# Antibody substitutions against a DUF1858 protein

The target was a DUF1858 domain-containing protein from Fervidobacteriaceae.

Target sequence: MSGNVYINENTSFEKIAEYFPYLIQPLLEKGIKVIVCGDVKWGTIGEEIEKMGLKKEDILKELNEIAQKNGGPVRSLKLDL

Starting antibody Fv: VH: QVQLQESGPGLVKPSETLSLTCTVSGFSISDDHWHWVRQAPGKGLEWLGVIFDDGDESYNTPFTSRLTISVDTSKNQFSLKLSSVTAADTAVYYCARSRVGGIDHWGQGTLVTVSS VL: EIVLTQSPDFQSVTPKEKVTITCRASQSVYLLVHWYQQKPDQSPKLLIKHNYSLDSGIPSRFSGSGSGTDFTLTINSLEAEDAATYYCQQAVNYPYTFGQGTKLEIK

The site comprised a helical surface around Glu18, Pro21 and Tyr22, flanked by loop segments from Ile35 to Val40 and from Val74 to Lys78. Binder residues carry the prefix H: (heavy chain) or L: (light chain), target residues have none, and numbering is sequential along each chain. All structures and binding outcomes were computed, and none was measured.

## H:Thr54, L:Pro92 and L:Asn94

With threonine in place of H:Asp54, proline in place of L:Val92 and asparagine in place of L:Tyr94, the mutant was predicted to underperform the starting design. H:Asp54 had formed a salt bridge with Arg75 and a hydrogen bond to Tyr19, while L:Tyr94 lay against Val74. Neutral threonine could not replace that charge, although the new arrangement was uncertain.

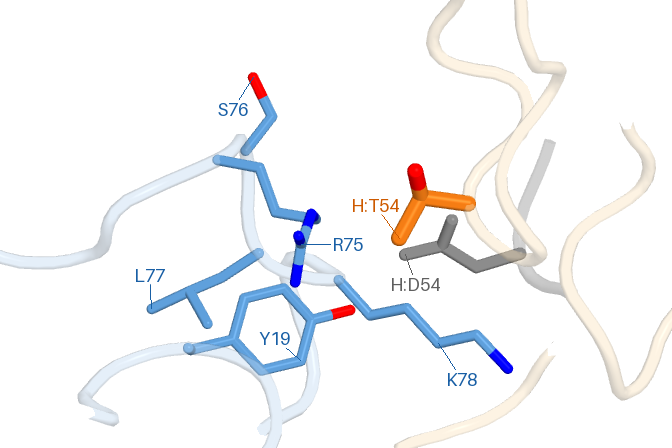
Threonine in place of H:Asp54 near Tyr19 and Arg75, with the old side chain gray, the new orange and target residues blue. These views use one predicted model apiece and draw its polar contacts as dashes; the text goes by what most predictions agree on, which may be fewer bonds.

## L:Phe50 and L:Leu92

Phenylalanine in place of L:His50 and leucine in place of L:Val92 were evaluated together and helped predicted binding. L:Phe50 retained contact with Ile35 and reached Ile24, and L:Leu92 met Tyr22, whereas valine had only grazed Pro21 and Val74. The pair probably covered this nonpolar surface better, and both were carried forward.

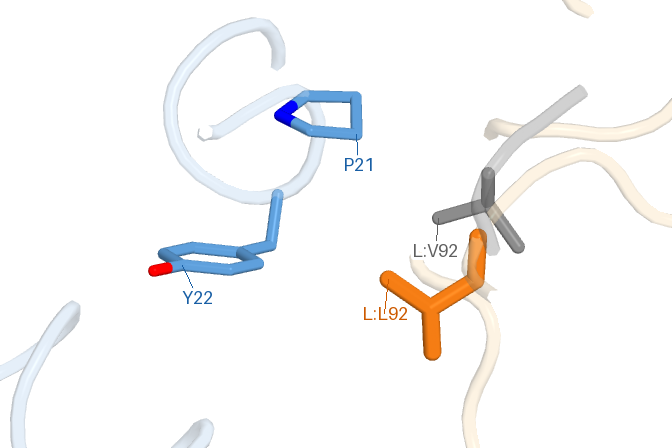
Leucine in place of L:Val92, with Pro21 and Tyr22.

## H:Pro56 and H:Asp58

The mutant with proline in place of H:Asp56 and aspartate in place of H:Ser58 was expected to bind far less avidly than the best design so far. H:Asp56 had hydrogen-bonded to Ser76, which a proline side chain cannot do; H:Ser58 had made no stable contact. The mutant could not be placed reliably.

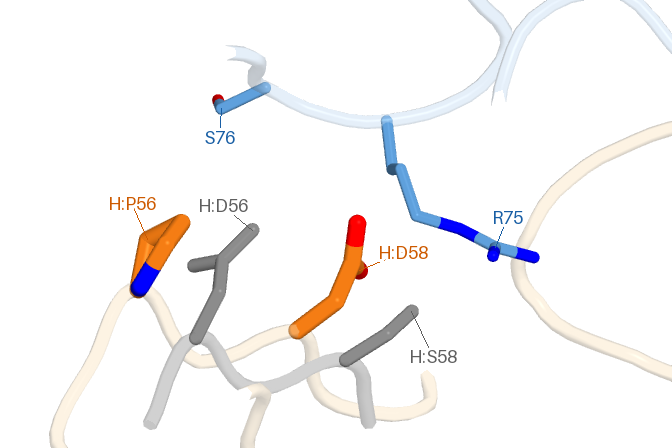
Proline in place of H:Asp56 and aspartate in place of H:Ser58, with Arg75 and Ser76.

## H:Pro56 and L:Thr53

Against the best design so far, proline in place of H:Asp56 with threonine in place of L:Ser53 was predicted to give a far poorer binder. No dependable complex emerged, but only H:Asp56 had been engaged, so losing its bonds to Ser76 may have contributed.

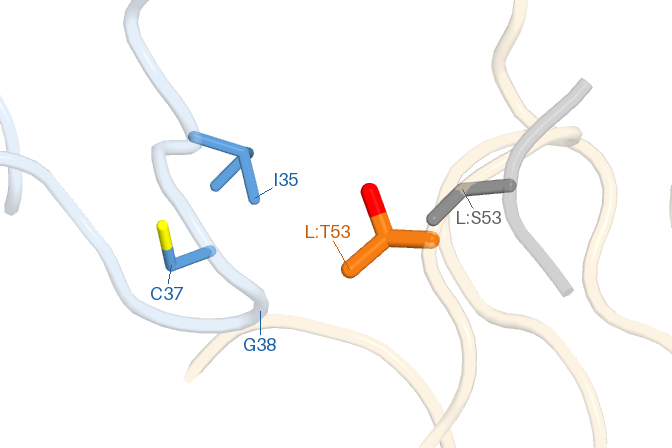
Threonine in place of L:Ser53, with Ile35, Cys37 and Gly38.

## H:Asp58, L:Gln30 and L:Arg93

When aspartate was put in place of H:Ser58, glutamine in place of L:Tyr30 and arginine in place of L:Asn93, predicted affinity rose. L:Gln30 stayed against Tyr22 and Gln25, exchanging a hydrogen bond to Asn70 for one to the Tyr22 backbone. L:Arg93 gave up Val74 to bond with the side chain and backbone of Asn70, and H:Asp58 brushed Val74. The added hydrogen bonds plausibly helped, and all three substitutions were kept.

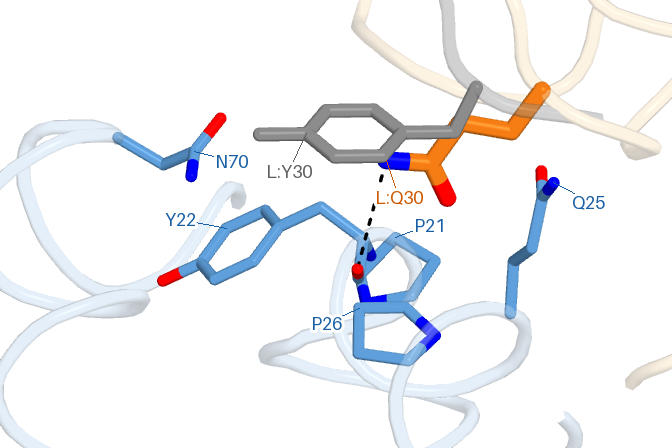
Glutamine in place of L:Tyr30, with Tyr22, Gln25 and Asn70.

## H:Trp53, H:Lys99 and L:Met91

With tryptophan in place of H:Asp53, lysine in place of H:Arg99 and methionine in place of L:Ala91, the modelled binder fell far short of the best design so far. Its geometry was unresolved. Losing the salt bridge from H:Asp53 to Arg75, or adding bulk, could have been responsible; the other two residues had made only marginal contacts.

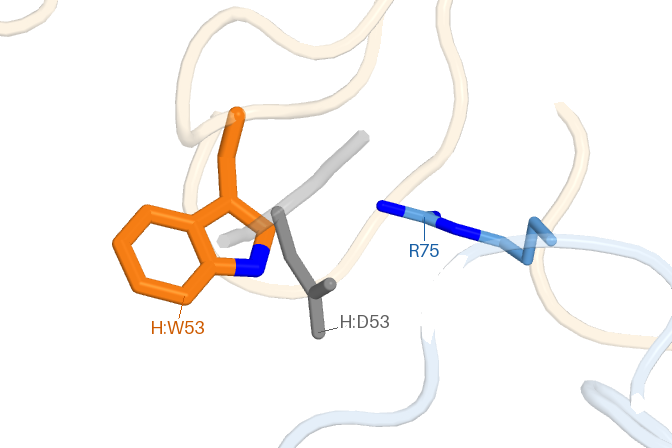
Tryptophan in place of H:Asp53, with Arg75.

## H:Asn102, L:Ile31 and L:Met32

Binding was computed for asparagine in place of H:Gly102, isoleucine in place of L:Leu31 and methionine in place of L:Leu32, which together improved it. The flexible methionine retained Pro21 and added Ile24, while L:Leu92 gained Pro21. L:Ile31 remained peripheral and H:Asn102 made no lasting contact. Better nonpolar packing may have outweighed a lost bond between H:Asp56 and the Ser76 backbone. All three were retained.

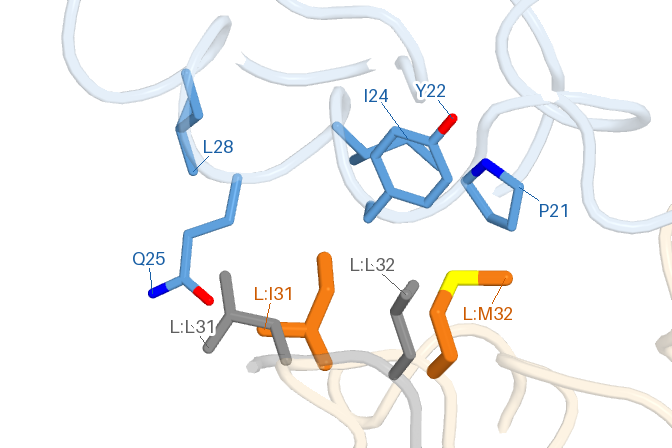
Methionine in place of L:Leu32 and isoleucine in place of L:Leu31, with Pro21, Ile24 and Gln25.

## H:Pro56 and L:His50

The mutant with proline in place of H:Asp56 and histidine in place of L:Phe50 was expected to bind far less avidly. It removed a hydrogen-bonding partner of Ser76 and made the ring facing Ile35 and Gly38 more polar. Without a trustworthy structure, the cause remained open.

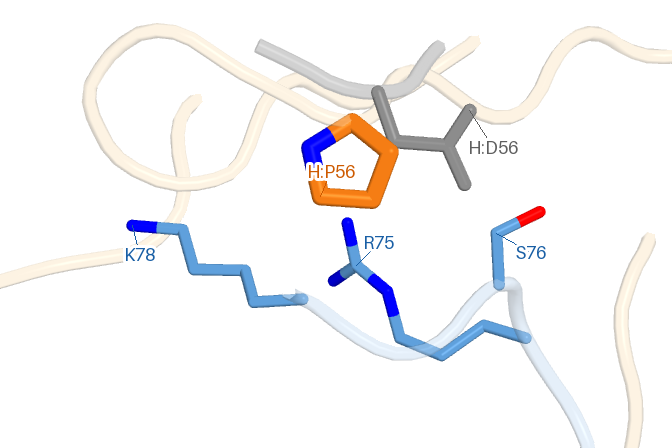
Proline in place of H:Asp56, with Arg75, Ser76 and Lys78.

## H:Gly30, H:Pro56 and H:Ile100

Against the best design so far, glycine in place of H:Ser30, proline in place of H:Asp56 and isoleucine in place of H:Val100 left a much poorer predicted binder. Proline rested on Ser76 and Lys78, isoleucine extended beyond Ala17 to Glu18 and Val40, and glycine stayed unengaged. The extra packing apparently did not offset losing the Ser76 hydrogen bond and the salt bridge between H:Asp54 and Arg75.

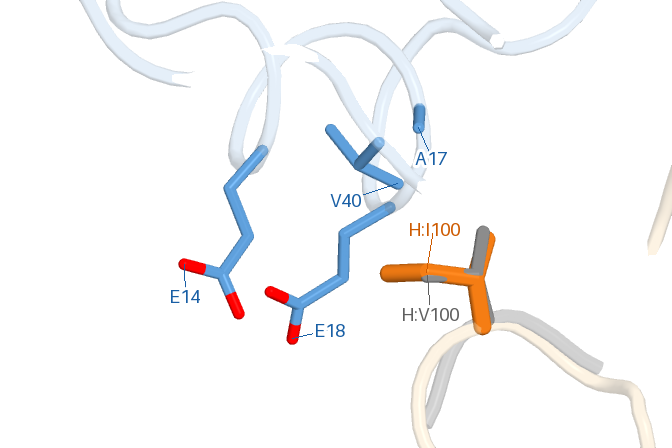
Isoleucine in place of H:Val100, with Ala17, Glu18 and Val40.

## H:Gly54 and L:Asp94

When glycine was put in place of H:Asp54 and aspartate in place of L:Tyr94, predicted affinity fell sharply. No reliable pose was obtained, but the substitutions removed a counter-charge for Arg75 and the aromatic ring covering Val74, both plausible costs.

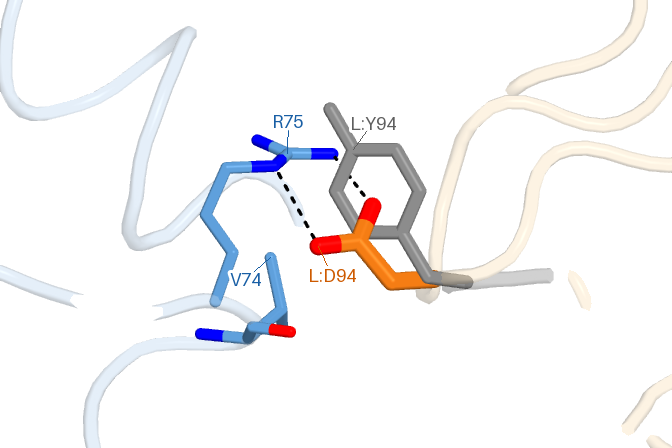
Aspartate in place of L:Tyr94, with Val74 and Arg75.

## H:Leu52, H:Asn99 and L:Tyr50

With leucine in place of H:Phe52, asparagine in place of H:Arg99 and tyrosine in place of L:Phe50, the binder was predicted to underperform greatly. H:Phe52 had offered Arg75 a flat aromatic face, L:Phe50 had covered Ile35 and Gly38, and H:Arg99 had no steady partner. Altering either ring could have mattered, though the new contacts were undetermined.

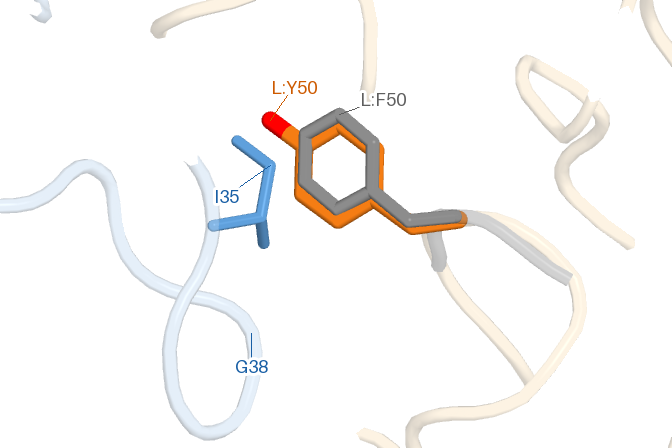
Tyrosine in place of L:Phe50, with Ile35 and Gly38.

## H:Trp33 and L:Thr93

Tryptophan in place of H:His33 and threonine in place of L:Arg93, evaluated together, severely hurt computed binding. Tryptophan touched Glu18 without histidine's hydrogen bond, and threonine, probably too short, lost Asn70. The salt bridge from L:Lys49 to Asp39 and the hydrogen bond from L:Ser53 to Gly38 also disappeared.

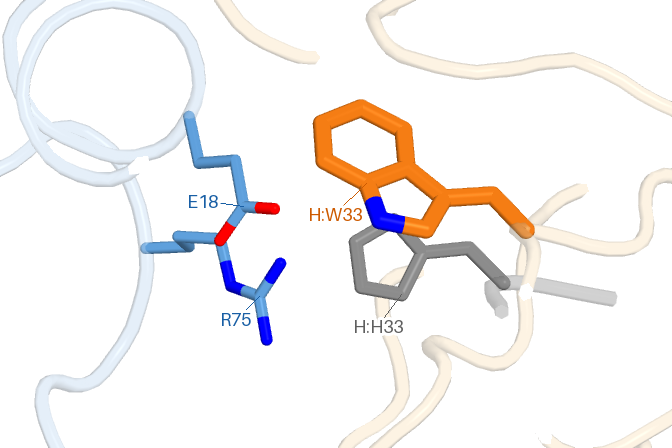
Tryptophan in place of H:His33, with Glu18 and Arg75.

## H:Trp52 and L:Asn49

The mutant with tryptophan in place of H:Phe52 and asparagine in place of L:Lys49 was expected to bind much less avidly. Tryptophan still met Arg75, but the short, neutral asparagine lost the framework lysine's bonds to Asp39 and the Gly38 backbone. Packing on Gly38 and Val74 was lost elsewhere, and gains at Ile24 and Gln25 evidently did not compensate.

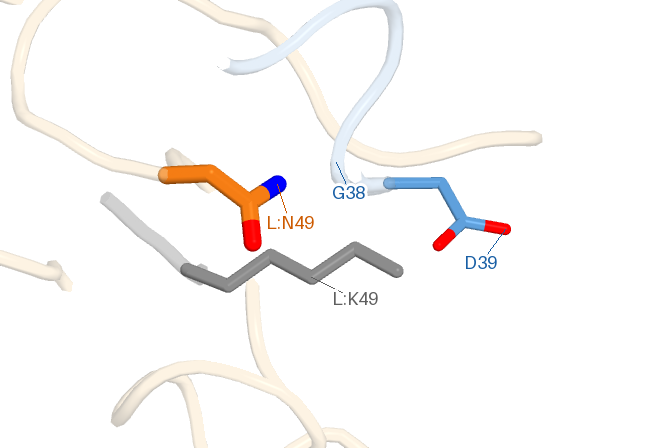
Asparagine in place of L:Lys49, with Gly38 and Asp39.

## L:His50 and L:Val92

Against the best design so far, histidine in place of L:Phe50 and valine in place of L:Leu92 were predicted to leave a far poorer binder. Although this reversion gave no convincing complex, it supported the joint value of the hydrophobic pair over Ile35, Pro21 and Tyr22.

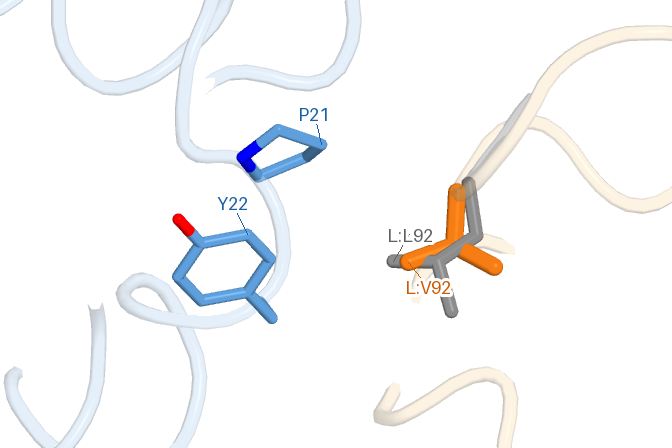
Valine in place of L:Leu92, with Pro21 and Tyr22.

## H:Tyr33 and L:Ile92

When tyrosine was put in place of H:His33 and isoleucine in place of L:Leu92, modelled affinity dropped steeply. Tyrosine preserved the Glu18 hydrogen bond and added one to Arg75, while isoleucine kept Pro21 and Tyr22. The contacts did not explain the loss.

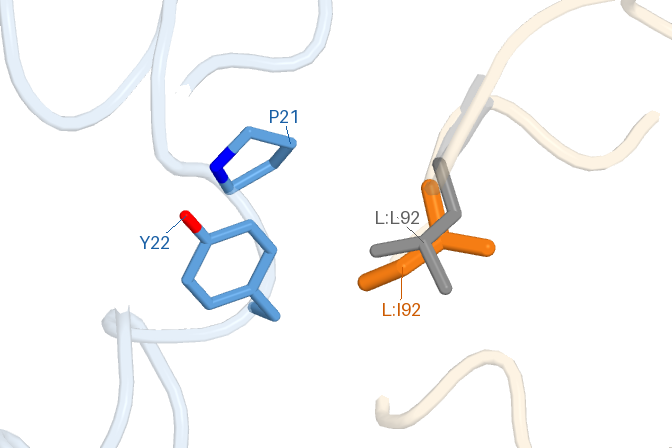
Isoleucine in place of L:Leu92, with Pro21 and Tyr22.

## H:Lys54 and L:Ser50

With lysine in place of H:Asp54 and serine in place of L:Phe50, predicted binding was far weaker. Lysine, sharing the charge of Arg75, lay against Leu77 instead, although H:Asp56 took over the salt bridge. The small serine scarcely reached Ile35, and L:Met32 lost Pro21, suggesting poorer nonpolar coverage.

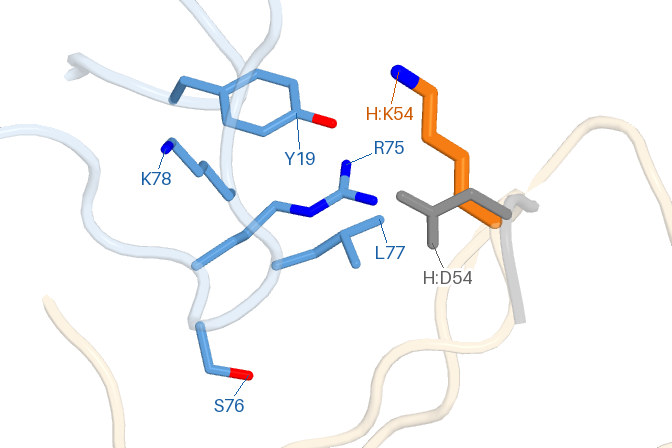
Lysine in place of H:Asp54, with Arg75 and Leu77.

## H:Asp33 and H:Pro56

Binding was computed for aspartate in place of H:His33 and proline in place of H:Asp56, which improved on the best design so far; both were kept. Proline traded its predecessor's hydrogen bond for packing along Ser76, Leu77 and Lys78, while H:Asp58 and the H:Glu57 backbone formed new bonds to Ser76. This compensation may have distinguished it from earlier H:Pro56 mutants. H:Asp33 replaced a hydrogen bond to Glu18 with a nearby like charge, so its own contacts explained no benefit.

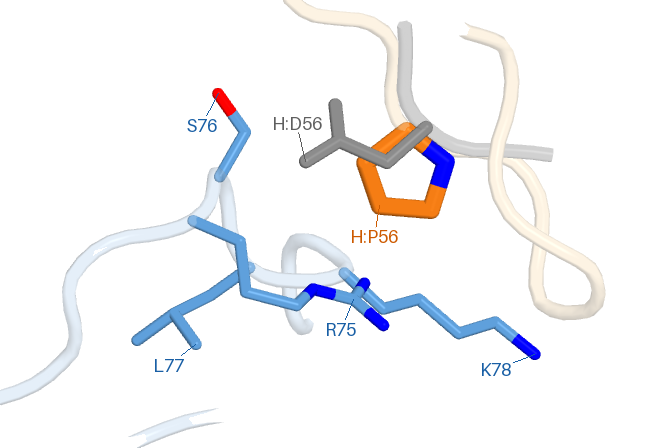
Proline in place of H:Asp56, with Ser76, Leu77 and Lys78.

## The resulting design and the target's preferences

This last mutant was the best overall and was predicted to bind far better than the starting design.

Final sequence: VH: QVQLQESGPGLVKPSETLSLTCTVSGFSISDDDWHWVRQAPGKGLEWLGVIFDDGPEDYNTPFTSRLTISVDTSKNQFSLKLSSVTAADTAVYYCARSRVGNIDHWGQGTLVTVSS VL: EIVLTQSPDFQSVTPKEKVTITCRASQSVQIMVHWYQQKPDQSPKLLIKFNYSLDSGIPSRFSGSGSGTDFTLTINSLEAEDAATYYCQQALRYPYTFGQGTKLEIK

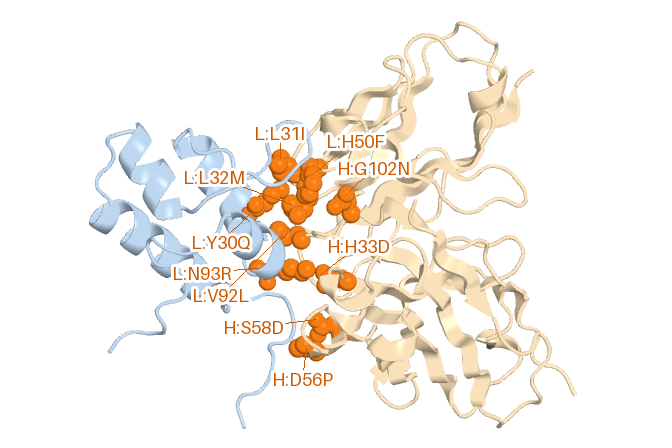
The final complex, with the target pale blue, the binder pale orange and side chains differing from the start as orange spheres.

Because substitutions were always combined, preferences at single positions remained inferences. The predictions favored substantial hydrophobic side chains at L:Met32, L:Phe50 and L:Leu92 over Pro21, Tyr22, Ile24 and Ile35. Around them they favored long polar residues: L:Gln30 for the Tyr22 backbone, L:Arg93 for Asn70 and L:Lys49 for Gly38 and Asp39. Val74 and Arg75 were best served by the aromatic H:Phe52 and L:Tyr94 and the acidic H:Asp54.

H:Pro56 was favored only alongside H:Asp33, when neighboring residues supplied hydrogen bonds to Ser76. The predictions disfavored combinations that removed the charge of H:Asp53, H:Asp54 or L:Lys49, shrank the light chain's hydrophobic residues, or put a larger aromatic ring in place of H:His33.